# Swapping side chains in a minibinder against an ABM domain

The target was an ABM domain-containing protein, and the sequence used may represent just one domain of it.

Target sequence: MAIAAMWEARTEPGDGSALAAWVHEAALPTVVDAPGLERIEVFAAPDGPDGDRVVVIALWTGPPVALPEPPTALVARPPHTWNFERLSVGP

The starting design, an 87-residue minibinder: SEEFLAKAEEIGEKLKNGETEKEEEWVEELAKLAKEKGVTKEEWNEAKAIIREKYFEPESSLTLKGKLLTYAKVIILMNSYKDKYLQ

The site on the target combined the loop residues Glu12, Gly14 and Pro71 with the helical residues Asp15, Ser17, Ala18, Ala21, Trp22, Glu25, Ala26, Ala73 and Leu74. The binder faced it with helices 3 and 4.

All structures and outcomes here are computational predictions, and none comes from an assay. Each candidate was built from, and compared with, the reference, meaning the best design up to that point.

## Candidate 1: p.Lys48Phe, p.Leu68Asp and p.Ile75Tyr

Together, p.Lys48Phe, p.Leu68Asp and p.Ile75Tyr greatly underperformed the starting design in silico. The binder's Lys48 had formed salt bridges with target Glu12 and Asp15, while its Leu68 had rested on Ala21 and Glu25, and its Ile75 on Ala18. No reliable binding pose emerged, and the blame could not be divided among the swaps.

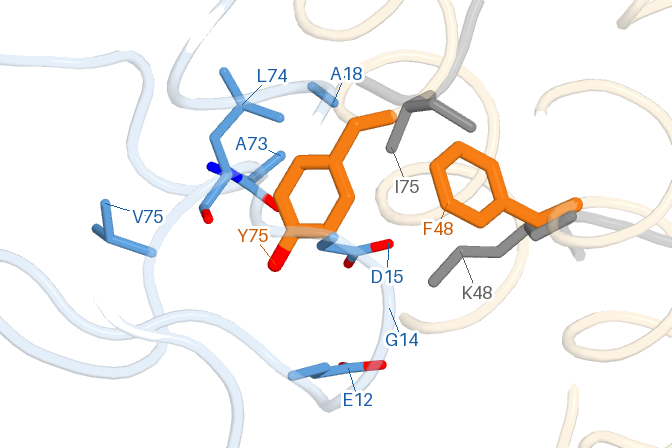
The swaps p.Ile75Tyr and p.Lys48Phe are overlaid on the reference pose, with old side chains gray, new ones orange and target residues, including Glu12, Asp15 and Ala18, blue. In every panel, a dashed line is a polar contact in that particular model; a bond that most other predictions lack is treated as absent in the text.

## Candidate 2: p.Lys48Tyr

The helix 3 swap p.Lys48Tyr was far inferior by the score. Tyrosine lacks the positive charge that had paired lysine with the target's Glu12 and Asp15, which probably explains why the binder could no longer be placed with confidence.

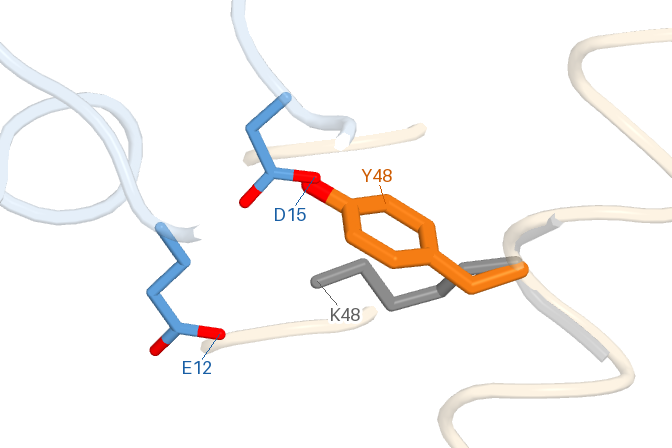
The swap p.Lys48Tyr is overlaid on the reference pose beside target Glu12 and Asp15.

## Candidate 3: p.Ala72Leu

In helix 4, p.Ala72Leu underperformed by a wide margin in silico. Alanine's methyl group had sat against the target's Trp22. Leucine is also hydrophobic but may have been too large for the space, although the pose was too uncertain to confirm a clash.

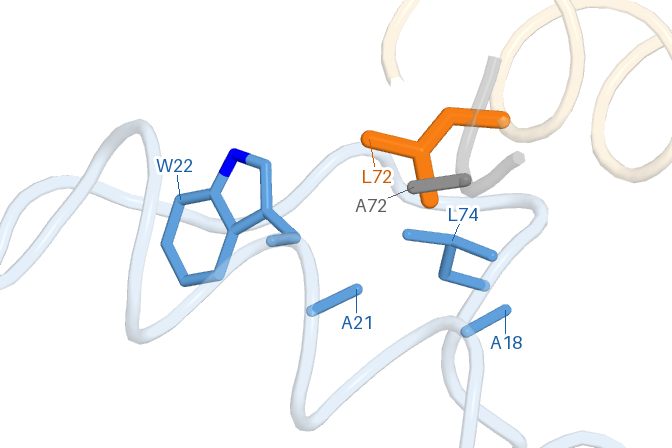
The swap p.Ala72Leu appears with target Ala18, Ala21, Trp22 and Leu74.

## Candidate 4: p.Asn79Gln

The conservative swap p.Asn79Gln was inferior by the score. From helix 4, asparagine had hydrogen-bonded to target Asp15 and the backbone of Ala73, while also leaning on that alanine. Glutamine carries the same amide one carbon farther out, perhaps overshooting those partners, and it gave no dependable pose.

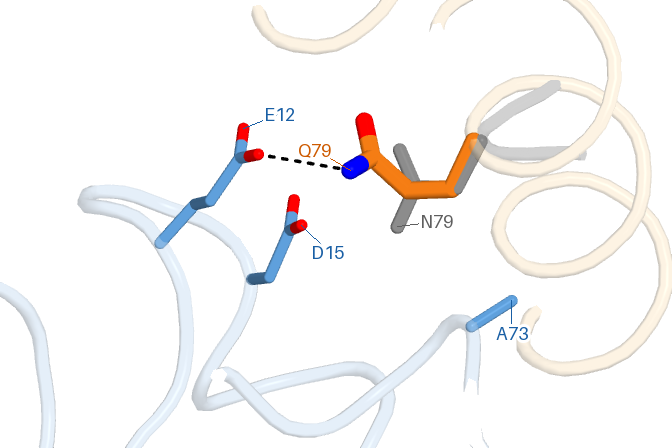
Target Glu12, Asp15 and Ala73 are drawn around p.Asn79Gln.

## Candidate 5: p.Leu69Lys, p.Ile76Tyr and p.Lys82Asn

Combining p.Leu69Lys, p.Ile76Tyr and p.Lys82Asn in helix 4 made a design far inferior by the score. The binder's Leu69 had touched target Glu25, its Ile76 had covered Pro71 and Leu74, and its Lys82 had formed a salt bridge with Glu12. Added bulk or the loss of that charge pair could have hurt, but the predicted complex was unreliable and no swap was isolated.

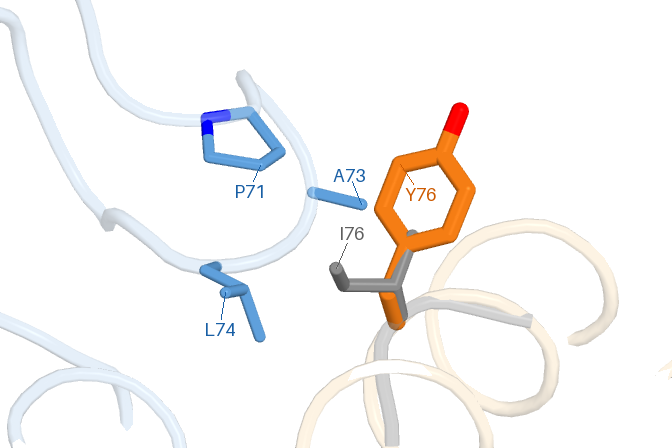
The swap p.Ile76Tyr is shown near target Pro71, Ala73 and Leu74.

## Candidate 6: p.Lys48Ile

With p.Lys48Ile, the binder underperformed heavily in silico. Isoleucine cannot form lysine's salt bridges to target Glu12 and Asp15, and no trustworthy pose was found. Aromatic and aliphatic replacements had now fared alike, pointing to the missing charge as the shared problem.

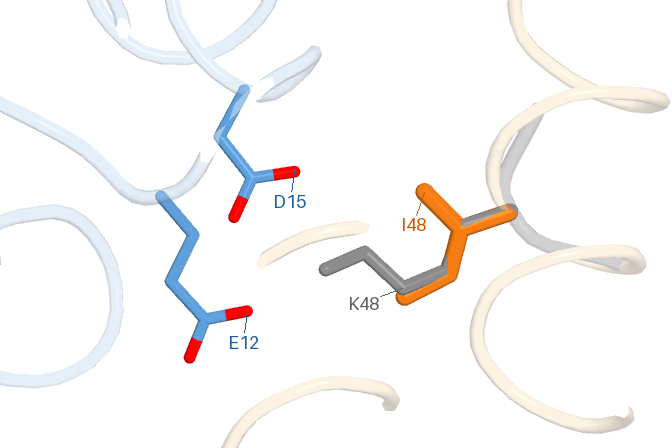
The swap p.Lys48Ile is laid onto the reference pose next to target Glu12 and Asp15.

## Candidate 7: p.Arg52Leu

One turn along helix 3, p.Arg52Leu proved far inferior by the score. Arginine had lain against target Gly14 and hydrogen-bonded to its backbone. Leucine's shorter side chain has no hydrogen-bond donor, a plausible reason why the binder's placement became uncertain.

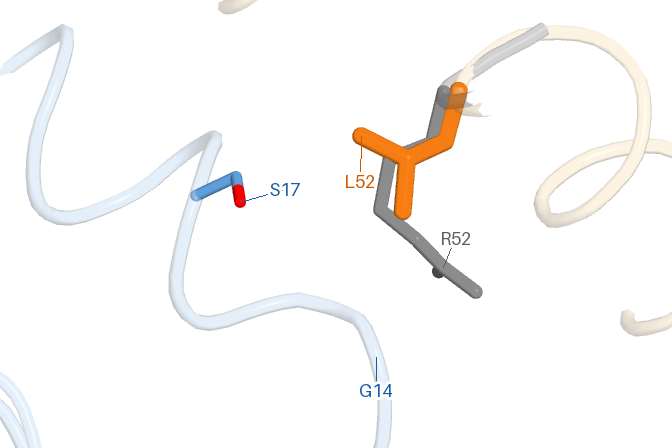
The swap p.Arg52Leu is pictured with target Gly14 and Ser17.

## Candidate 8: p.Arg52Gly

Removing the side chain with p.Arg52Gly underperformed in silico. Glycine kept no stable contact with the target, so arginine's hold on Gly14 was gone. That loss could account for both setbacks at this position, though the contacts did not explain why leucine cost more.

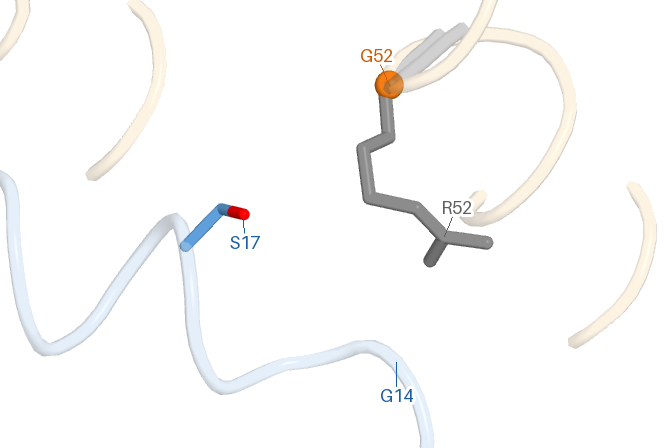
Target Gly14 and Ser17 are shown beside p.Arg52Gly.

## Candidate 9: p.Ile75Tyr

On its own, p.Ile75Tyr was far inferior by the score. Isoleucine, in the middle of helix 4, had fitted against the target's small Ala18. A long aromatic side chain may have crowded this close approach, but there was no reliable pose to check.

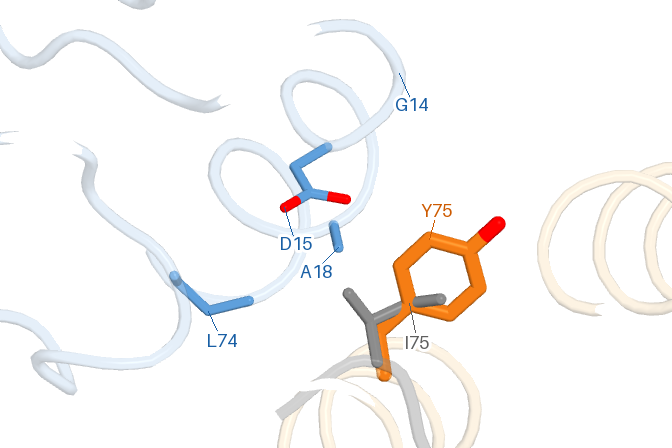
The swap p.Ile75Tyr appears among target Gly14, Asp15, Ala18 and Leu74.

## Candidate 10: p.Tyr71Ile

The helix 4 swap p.Tyr71Ile greatly underperformed in silico. Tyrosine had spread across target Ser17 and Ala18, whereas isoleucine left the binding arrangement unresolved. A short, branched side chain probably covers these small residues less well than a flat ring.

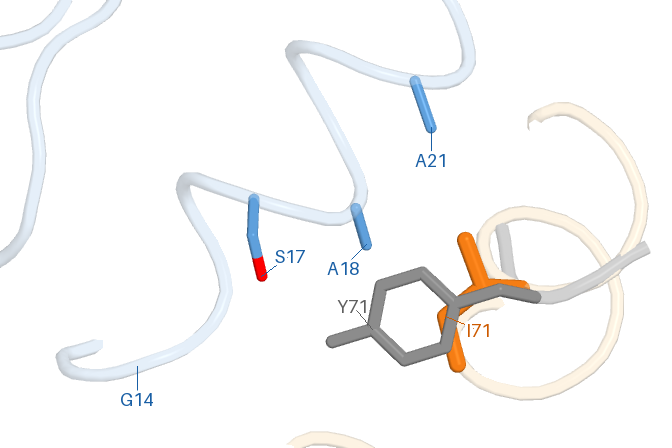
The swap p.Tyr71Ile is drawn with target Gly14, Ser17, Ala18 and Ala21.

## Candidate 11: p.Asn79Leu

By the score, p.Asn79Leu was far inferior to the reference. Leucine resembles asparagine in size, but its side chain cannot hydrogen-bond to target Asp15 or Ala73, and no convincing pose resulted. Alongside glutamine's milder setback, this suggested that both polarity and reach mattered.

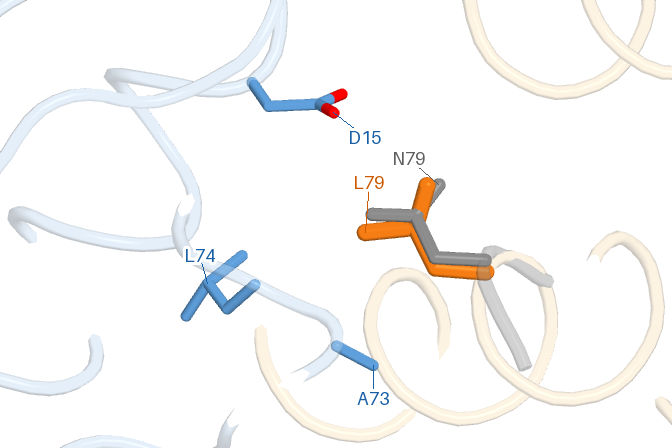
Target Asp15, Ala73 and Leu74 surround p.Asn79Leu.

## Candidate 12: p.Tyr71Gln

The p.Tyr71Gln candidate underperformed in silico. Its pose was too doubtful to show whether glutamine took over tyrosine's contacts with target Ser17 and Ala18. Neither a polar nor an aliphatic substitute had matched tyrosine, so the ring's shape was probably useful.

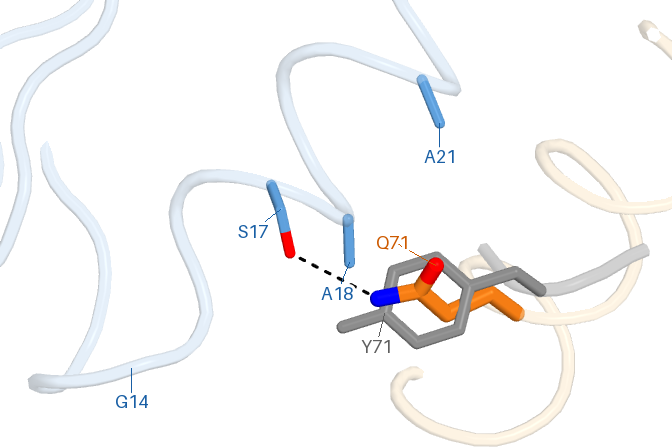
The swap p.Tyr71Gln is shown facing target Ser17 and Ala18.

## Candidate 13: p.Ala6Lys

In helix 1, p.Ala6Lys outperformed the starting design in silico, and this candidate became the reference. Neither alanine nor lysine made lasting contact with the target, so direct contacts did not explain the gain. An extra positive charge might suit the acidic site from a distance, but that is conjecture.

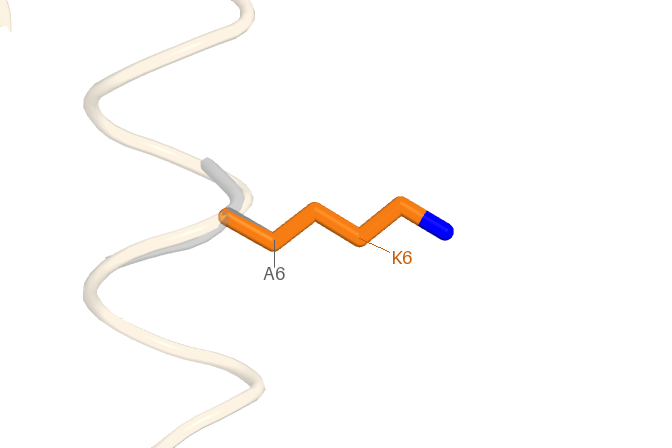
The swap p.Ala6Lys is shown with no target residue near enough to draw.

## Candidate 14: p.Glu23Met

Adding p.Glu23Met in helix 2 gave a design far inferior by the score. Neither side chain had a steady target partner, yet the interface shifted. The binder's Arg52 stopped packing against target Gly14, its Phe56 left Ser17, and its Asp83 was no longer near Glu12, while its Ala72 picked up Trp22. The swap may have indirectly disturbed how helix 3 sat.

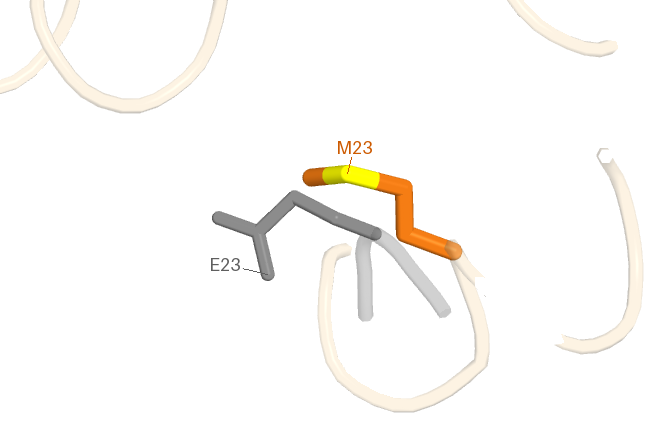
The swap p.Glu23Met appears with no target residue in range.

## Candidate 15: p.Leu69Tyr

Near the start of helix 4, p.Leu69Tyr underperformed in silico. Tyrosine rested on target Glu25 as leucine had, but the neighbouring binder residue Leu68 lost that contact, and binder Ala72 gained one with Ala18. The larger ring seemed to rearrange the packing without improving it.

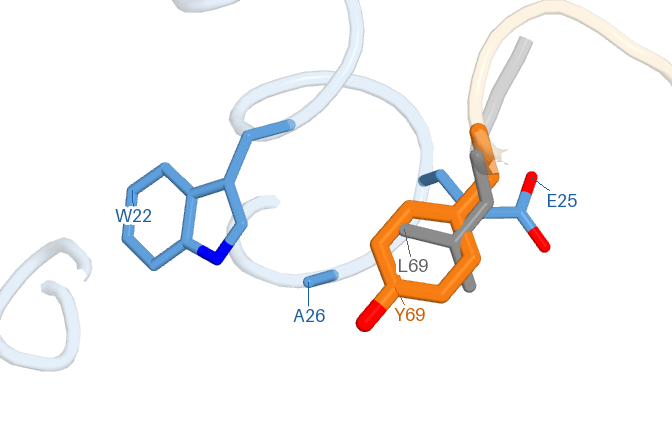
The swap p.Leu69Tyr is pictured beside target Trp22, Glu25 and Ala26.

## Candidate 16: p.Leu68Asp, p.Leu69Tyr and p.Ile75Tyr

The combination of p.Leu68Asp, p.Leu69Tyr and p.Ile75Tyr was inferior by the score. Binder Asp68 only grazed target Glu25, where leucine had pressed on both Ala21 and Glu25. The tyrosines kept their predecessors' partners, with Tyr69 adding target Ala26 and Tyr75 adding Asp15.

Elsewhere, binder Tyr71 gained a hydrogen bond to Ser17 and binder Ala72 met Trp22, but Lys48 lost its salt bridge to target Glu12. The losses may have outweighed the added contacts.

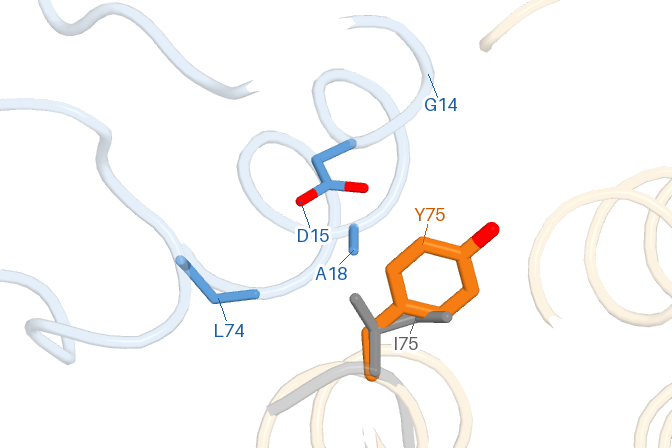
The p.Ile75Tyr swap is drawn with target Gly14, Asp15, Ala18 and Leu74.

## Candidate 17: p.Leu68Arg

The swap p.Leu68Arg was superior by the score and joined p.Ala6Lys in the reference. Leucine had simply packed against target Ala21 and Glu25. Arginine gave up Ala21 but stayed against Glu25, adding a salt bridge and a backbone hydrogen bond to it, while binder Ala72 gained contact with Ala18. These new interactions plausibly helped the predicted binding.

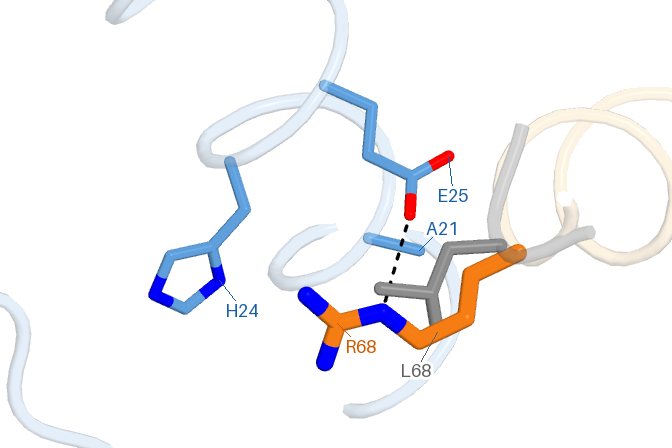
The swap p.Leu68Arg appears with target Ala21, His24 and Glu25.

## Candidate 18: p.Glu23Met

On the updated reference, p.Glu23Met again underperformed severely in silico. The position still had no stable target contact, and binder Arg52 once more lost its packing against Gly14. The repetition supported an indirect effect on helix 3, although the mechanism remained unclear.

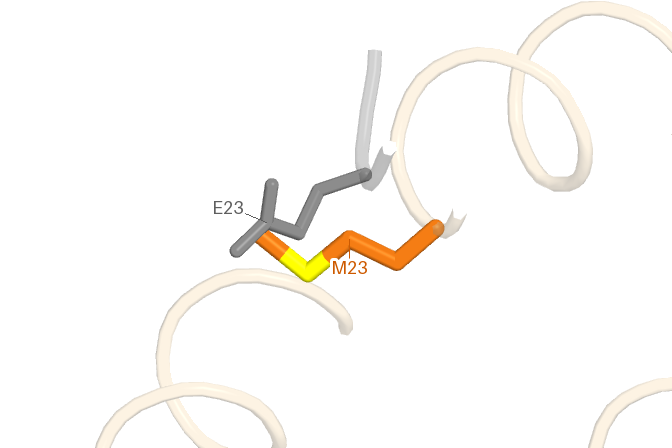
The swap p.Glu23Met is pictured with no target residue close enough to include.

## Candidate 19: p.Lys65Pro, p.Arg68Asp and p.Ile76Thr

Made together, p.Lys65Pro, p.Arg68Asp and p.Ile76Thr outperformed the reference in silico and were all kept. In a binder loop, Lys65 had brushed target Glu25, whereas proline made no lasting contact. Binder Asp68 lay against Ala21 and Glu25, trading arginine's salt bridge and hydrogen bond for a close approach of like charges. Binder Thr76 retained Pro71 but lost Leu74.

These contacts did not explain the improvement. Proline may have stiffened the loop, and aspartate often stabilizes the start of a helix, but no single swap could be credited.

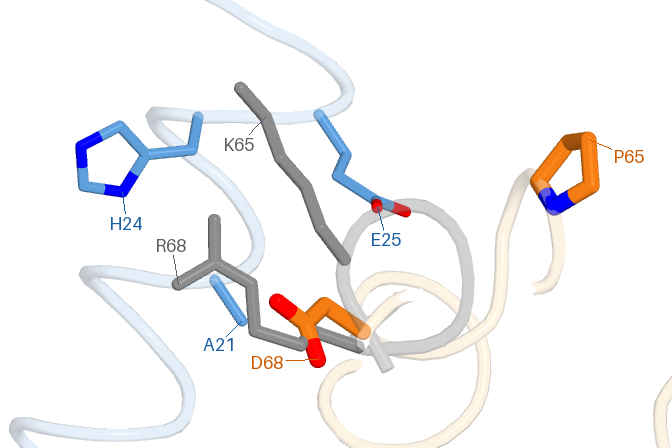
The swaps p.Arg68Asp and p.Lys65Pro are shown near target Ala21, His24 and Glu25.

## The final design

Candidate 19 was the best overall, far superior to the start by the score and with a confidently predicted interface. Relative to the start, it carried p.Ala6Lys, p.Lys65Pro, p.Leu68Asp and p.Ile76Thr.

Final sequence: SEEFLKKAEEIGEKLKNGETEKEEEWVEELAKLAKEKGVTKEEWNEAKAIIREKYFEPESSLTLPGKDLTYAKVITLMNSYKDKYLQ

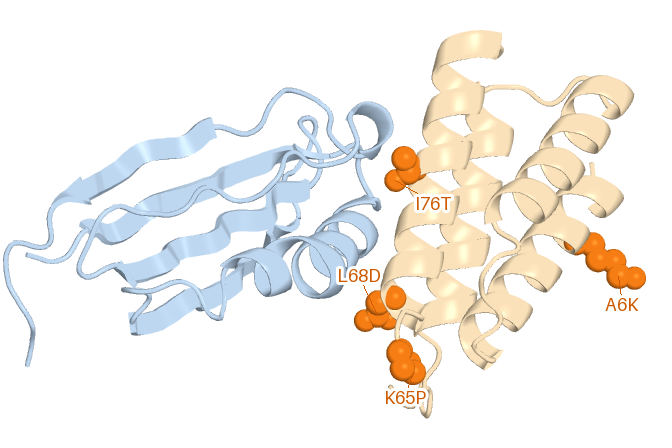
The final complex is shown with the target pale blue, the binder pale orange and the side chains that differ from the start as orange spheres.

## What this target wants from a binder

On binder helix 3, the predictions favored a positive Lys48 beside target Glu12 and Asp15, and a long hydrogen-bond donor, Arg52, reaching the Gly14 backbone. On helix 4, they favored an aromatic Tyr71 over target Ser17 and Ala18, a small Ala72, aliphatic Leu69 and Ile75, and the short amide of Asn79 linking target Asp15 and Ala73. Binder Phe56 and Lys82 also contacted the target in the final model, but neither was tested alone.

Binder position 68 was more permissive: arginine helped alone, while aspartate was favored only alongside Pro65 and Thr76. Away from the interface, the predictions preferred lysine at binder position 6 and glutamate over methionine at 23. They argued against removing the charge at 48 or 52, replacing the ring at 71, lengthening or removing the amide at 79, and adding bulk at 69, 72 or 75.